A nanobody against ribosomal-protein-alanine acetyltransferase

The target is a ribosomal-protein-alanine acetyltransferase from Methanosarcinaceae: MIRKAKFSDLKEILEIERMSFPNPWPEGIFYSFTGHPGFVVYQTEKNITGYLIIFVVNSYAHLANIAVHPHHRRQGIGSVLIRWSIEYAARRGLKAIFLEVRENSTQVQEFYRRYGFSVRGRIRNYYPDDNALVMERKVNNK

The starting binder is a nanobody, numbered sequentially along its chain: EVQLVESGGGVVQPGGSLRLSCVASRITVNMVTMAWYRQTPGNQRDWLATIKKFGETRYADSVKGRFTVSRDNAKNTVYLQMNSLRPEDTALYYCRDELLGYWGQGTLVTVSS

Co-folded model of the target and the binder:
Amino acid sequence: MIRKAKFSDLKEILEIERMSFPNPWPEGIFYSFTGHPGFVVYQTEKNITGYLIIFVVNSYAHLANIAVHPHHRRQGIGSVLIRWSIEYAARRGLKAIFLEVRENSTQVQEFYRRYGFSVRGRIRNYYPDDNALVMERKVNNK
Amino acid sequence: EVQLVESGGGVVQPGGSLRLSCVASRITVNMVTMAWYRQTPGNQRDWLATIKKFGETRYADSVKGRFTVSRDNAKNTVYLQMNSLRPEDTALYYCRDELLGYWGQGTLVTVSS
Repeated sequence: MIRKAKFSDLKEILEIERMSFPNPWPEGIFYSFTGHPGFVVYQTEKNITGYLIIFVVNSYAHLANIAVHPHHRRQGIGSVLIRWSIEYAARRGLKAIFLEVRENSTQVQEFYRRYGFSVRGRIRNYYPDDNALVMERKVNNK
Repeated sequence: EVQLVESGGGVVQPGGSLRLSCVASRITVNMVTMAWYRQTPGNQRDWLATIKKFGETRYADSVKGRFTVSRDNAKNTVYLQMNSLRPEDTALYYCRDELLGYWGQGTLVTVSS
């Protein structure tokens, strides 16, 4: 079940963030997005098992953070979250979704390619030890 | 359309300082990654410095310690403070929005005696 994030979710969200990324976002950023329509969680019974943050930049959507709890991976949660992000952009009449991904993380790149993303650019030294690829998915507003 | 307008270039002596500005329109500088590049004739644009939306900065080794990227969100402006300038810093300087890929027109910096 996908729903907007609440302040009561933040402890679980921050736990997933620290487990998922070597350079987690600062806690204050998650607090600042709470209540934003693009900050949503995937809830399994009473537990938060995934989340994303997406927001509008110009005529586009920026999928800025997405994670699935390590113990709940390979259960289709990532697929549900990415499909929700596509619907978010389509509902708002946006032209495309942009995201950053590690240049050296080919498995993650392949996941995004399966959902229609392709490489549009590169950001040098975006990560402490890697570049980022900028990937774009065009949005079909039917 | 996104517009990026650089200014603050000019002629300066070796060892001098300049502060470049990049004013953005139709994109908010603290919502995307912004970067500075430079170009000499006949060469590709070289990456110099990056400021991410949450304030983290990165620098190319050639400018680390001499250049500082910053921004003023109220003015929607990104800055490049350049200190201890050398003749090899002579170039056309560009700002760029790294998410959507828009470039400014550039501002010329000349370091000569």

The site includes the target's strand residues F55, V57, Y60, H62, F98 and I123, helix residue I29, and loop residues W25, N58 and R124 to P128. Every structure and outcome here is computed, and nothing is measured. Each mutant is made from, and compared with, the best design so far, called the baseline.

What is the verdict on K to A at position 52 in CDR2, with L to W at position 100 in CDR3?

Result: predicted to be very detrimental. The mutant has no reliable placement on the target. Alanine cannot make lysine's hydrogen bond to the target's Y126 backbone, and tryptophan may crowd the target's Y60 and F98. Either could be responsible.

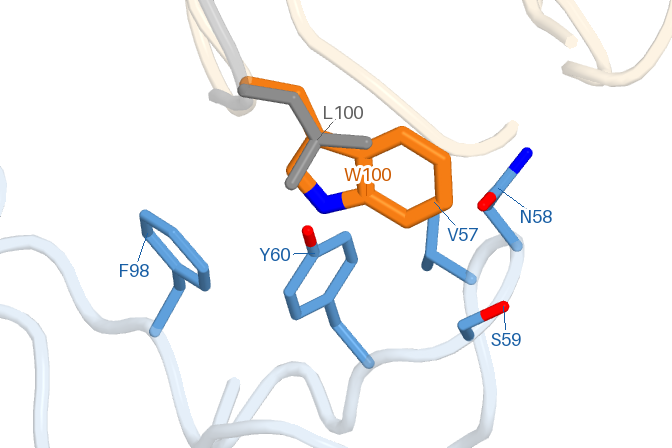
L to W at position 100, overlaid on the baseline pose near target Y60 and F98, with the old side chain gray, the new orange and the target blue. Each close-up shows one of several predicted models, with close polar atoms joined by dashes; the text follows the consensus of the predictions, so the two can differ.

Does F to I at position 54 in CDR2 affect binding?

Result: it seems to, as predicted binding weakens. Both side chains rest against the target's W25 and I29, but a broad aromatic ring probably covers this hydrophobic patch better.

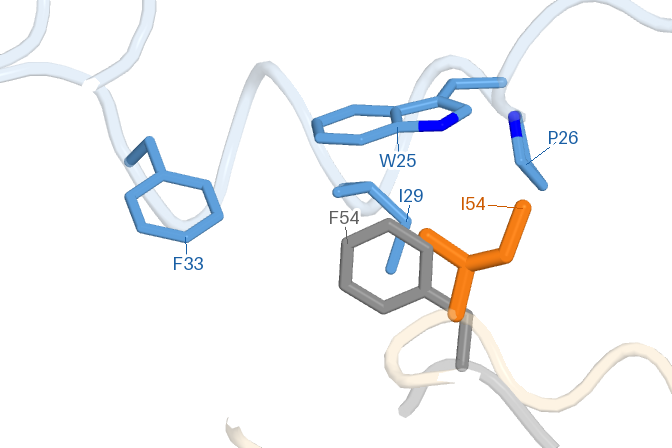
F to I at position 54, with target W25 and I29.

Would T to S at position 28 in CDR1 bind less well than the baseline?

Result: no, it is predicted to bind better, and S28 joins the baseline. Neither residue touches the target consistently, so the contacts leave the gain unexplained.

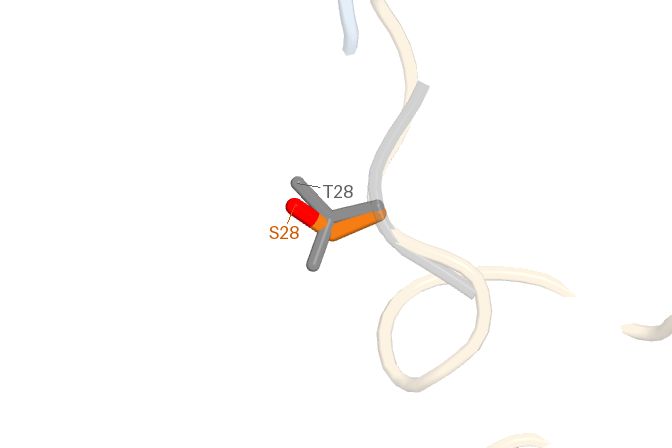
T to S at position 28, with no target residue near enough to draw.

True or false: K to I at position 52, with L to V at position 99 in CDR3, would outperform the baseline.

Result: false, it is predicted to fall far short. Isoleucine still touches the target's Y126 but cannot hydrogen-bond to its backbone. Valine keeps the target's F98 and loses H62. Elsewhere, the binder's K53 and R58 gain hydrogen bonds to Y126 and its T33 settles against I123, while its W47 leaves R124. These new contacts apparently do not compensate.

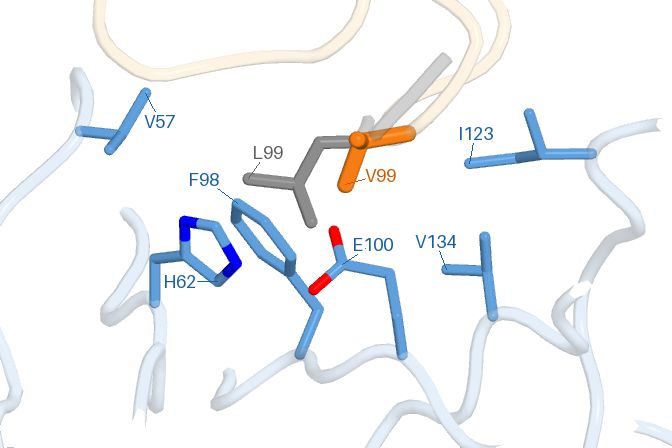
L to V at position 99, with target H62 and F98.

Which way, if any, would M to L at position 31 and T to S at position 33, both in CDR1, move binding?

Result: upward, by prediction, and both are kept. Leucine lies against the target's F55, as methionine did. Threonine grazed the target's I123 and Y126, serine grazes only Y126, and the binder's K53 gains a hydrogen bond to that tyrosine. The fit may be easier, but neither substitution can be credited alone.

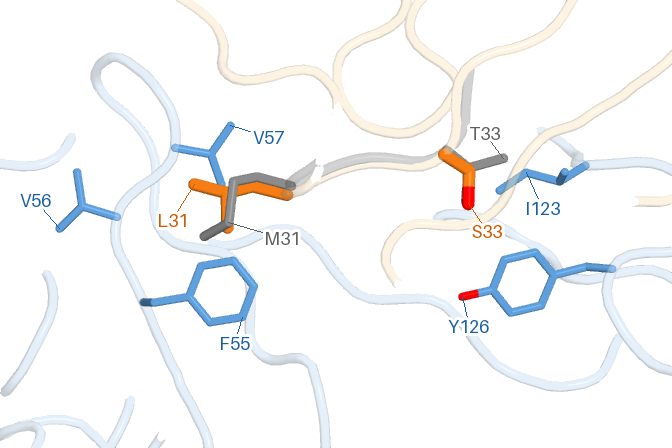
M to L at position 31 and T to S at position 33, with target F55, I123 and Y126.

Does G to Y at position 101 in CDR3 gain or lose affinity?

Result: it loses much predicted affinity. Glycine has no lasting contact, whereas tyrosine meets the target's G121 and V134 and hydrogen-bonds to its R122 backbone. The added contacts do not explain the loss. Perhaps the loop needs glycine's flexibility.

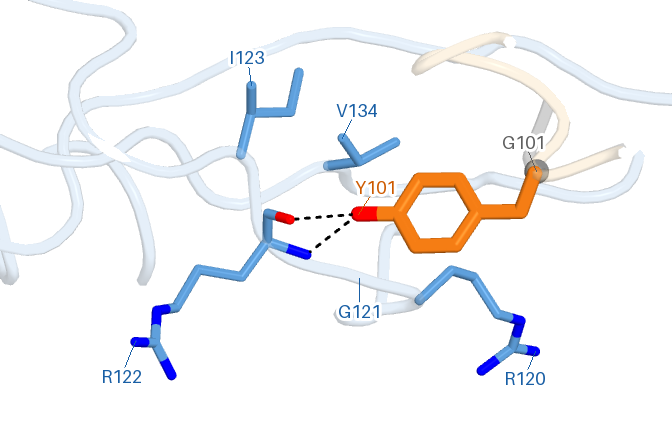
G to Y at position 101, with target G121, R122 and V134.

And the verdict on L to P at position 99?

Result: strongly detrimental in the prediction. Proline keeps the target's F98 but trades H62 for V134. Valine here also lost H62, which suggests that leucine's reach matters. Proline may constrain the loop as well.

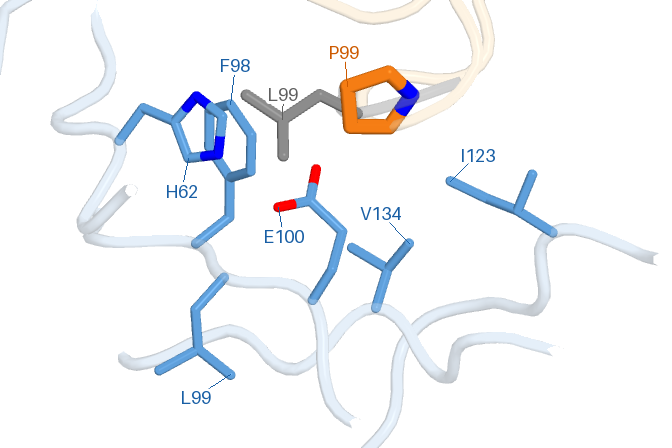
L to P at position 99, with target H62, F98 and V134.

Is binding affected by R to E at position 26 in CDR1, with K to N at position 52?

Result: it appears so, as modelled binding weakens sharply. No dependable complex emerges. In the baseline, R26 makes a backbone hydrogen bond with the target's N58, and K52 bonds to the target's Y126 backbone. Asparagine may be too short for that job, though the charge reversal at 26 could also contribute.

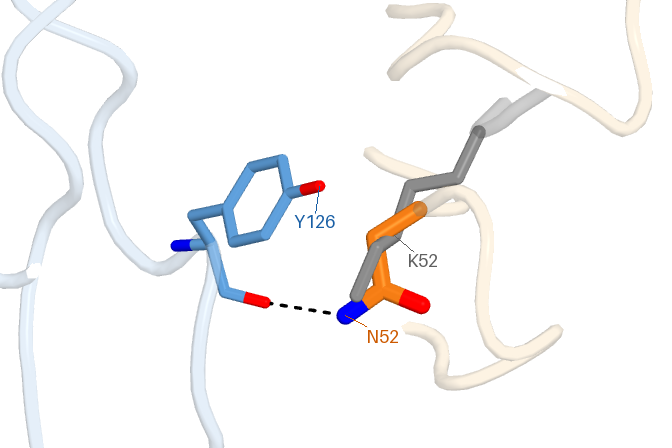
K to N at position 52, with target Y126.

Would S to L at position 33, with Y to H at position 102 in CDR3, bind less well?

Result: yes, it is expected to bind far less well, and its position on the target is uncertain. The original serine only brushes the target's Y126, and the original tyrosine its Y60. Leucine may be too bulky, but histidine's effect cannot be separated out.

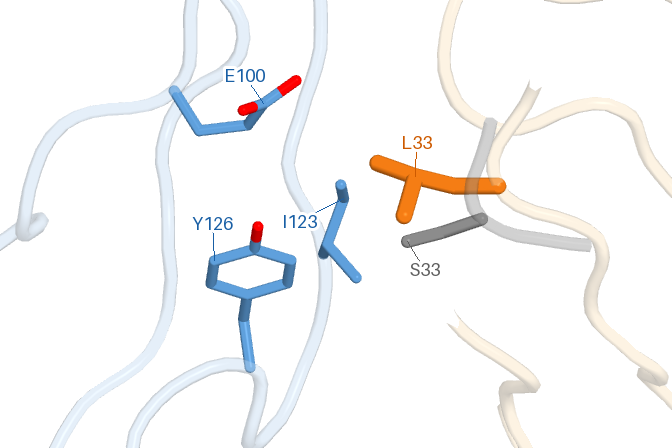
S to L at position 33, with target I123 and Y126.

True or false: L to T at position 100 would beat the baseline.

Result: false, it is computed to do much worse. Threonine touches the same target residues as leucine, Y60 and F98. Being shorter and more polar, it probably fits those rings poorly.

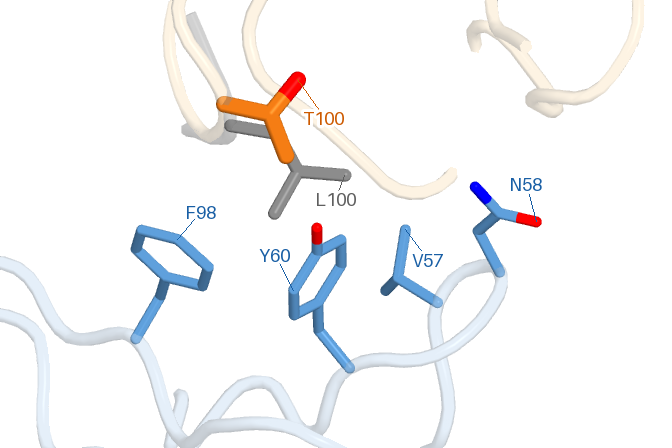
L to T at position 100, with target Y60 and F98.

In what direction would F to R at position 54 move binding?

Result: steeply downward in the prediction, with no trustworthy pose. The baseline's phenylalanine nestles among the target's W25, I29 and F33. Arginine brings charge to that greasy patch and, like isoleucine, lacks the ring it seems to prefer.

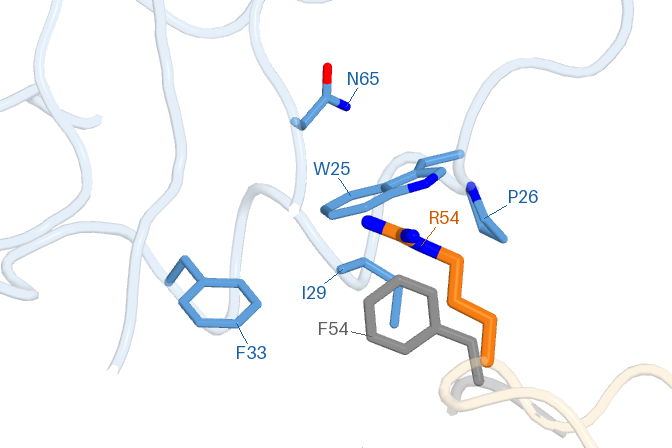
F to R at position 54, overlaid on the baseline pose, with target W25, I29 and F33.

Does L to V at both positions 31 and 100 gain or lose affinity?

Result: predicted affinity drops greatly. Firm contact with the target's F55 at position 31 gives way to glancing contact with F55, V57 and H62, and the binder's R26 loses its bond to N58. Valine at 100 still meets the target's Y60 and F98. Shorter side chains may loosen the fit at either position.

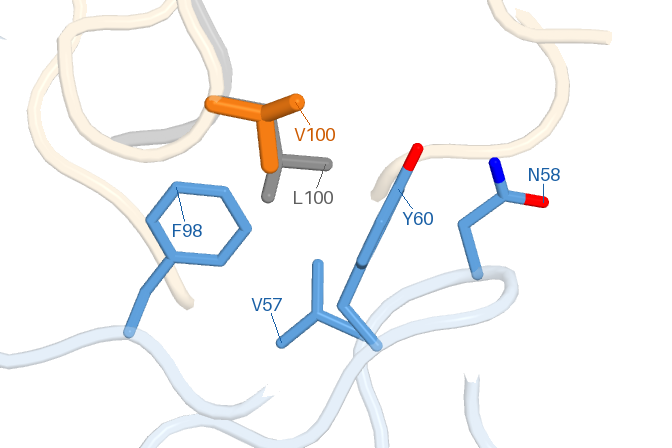
L to V at position 100, with target Y60 and F98.

What is the verdict on S to K at position 33, with G to A at position 101?

Result: predicted to be highly detrimental. No convincing arrangement is found. Lysine may crowd the spot where serine skims the target's Y126, and alanine may restrict CDR3 where glycine made no steady contact. Both ideas fit the earlier mutants, but neither is isolated.

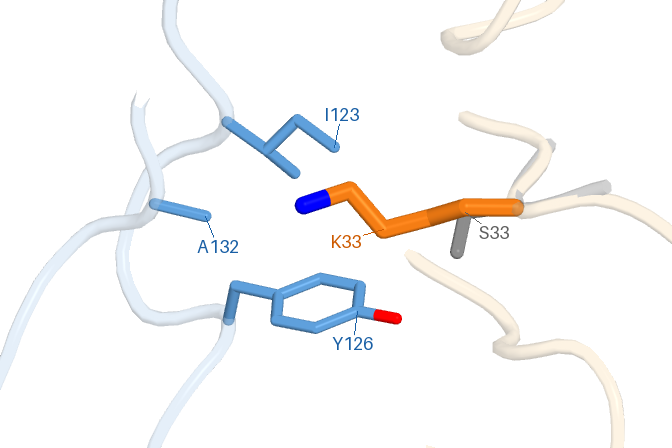
S to K at position 33, overlaid on the baseline pose, with target I123 and Y126.

Does K to M at position 53 in CDR2 affect binding?

Result: it seems to, as predicted binding improves, and M53 is kept. Lysine touches the target's W25 and H62, forms a salt bridge with its E100 and hydrogen-bonds to Y126. Methionine gives these up to lie against the target's F55, while the binder's L31 gains a backbone hydrogen bond with H62. Burying a charge among aromatic rings may cost more than the salt bridge repays.

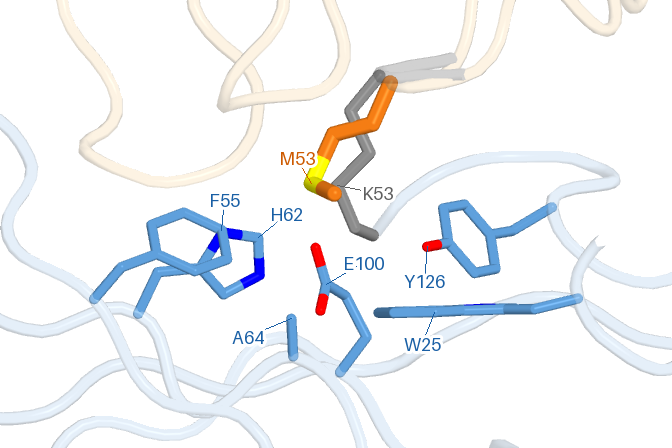
K to M at position 53, with target W25, F55, H62 and E100.

Would I to N at position 27 in CDR1 bind less well than the baseline?

Result: yes, far less well by prediction. Both residues touch the target's V57, but a polar amide is probably a poor partner for valine's hydrocarbon surface.

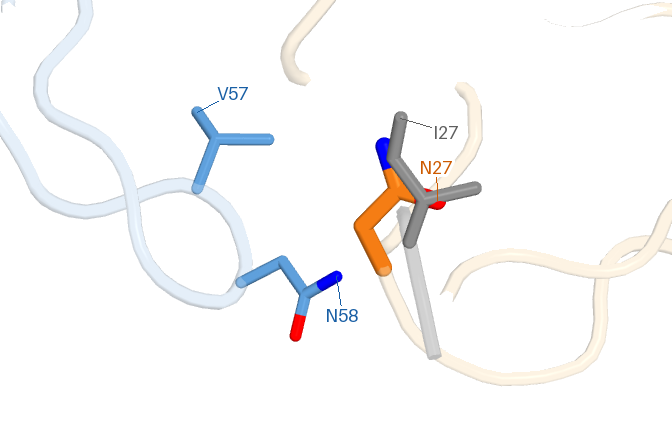
I to N at position 27, with target V57 and N58.

The best design carries S28, L31, S33 and M53. It has a confidently modelled interface and is predicted to bind far better than the start: EVQLVESGGGVVQPGGSLRLSCVASRISVNLVSMAWYRQTPGNQRDWLATIKMFGETRYADSVKGRFTVSRDNAKNTVYLQMNSLRPEDTALYYCRDELLGYWGQGTLVTVSS

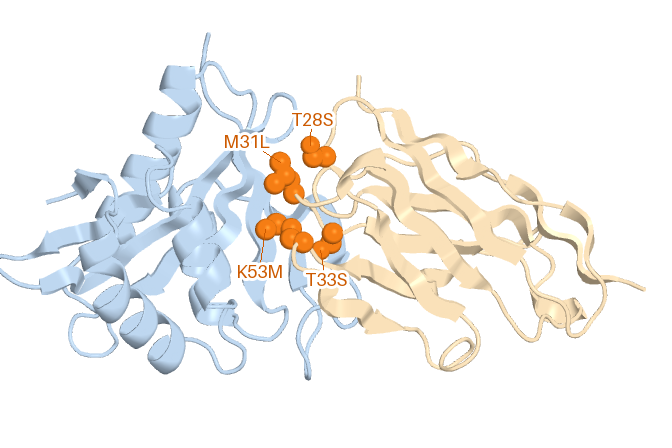
The final complex, with the target pale blue, the binder pale orange and the substituted side chains as orange spheres.

What does this target want? The predictions favor well-fitted hydrophobic side chains on the binder: I27 against the target's V57, L31 and M53 against F55, an aromatic F54 against W25 and I29, L99 against H62 and F98, and L100 against Y60 and F98. Around these, the binder's K52 and R58 hydrogen-bond to the backbone of the target's N125 and Y126 loop, its W47 rests on R124 and N125, and its R26 bonds to N58. Keeping K52 and a small residue at 33 looks prudent, though both were changed only in paired substitutions.

The predictions also favor serine at 28 and glycine at 101. They discourage polar or charged side chains on the hydrophobic patches, shorter replacements for the leucines, and adding contacts for their own sake.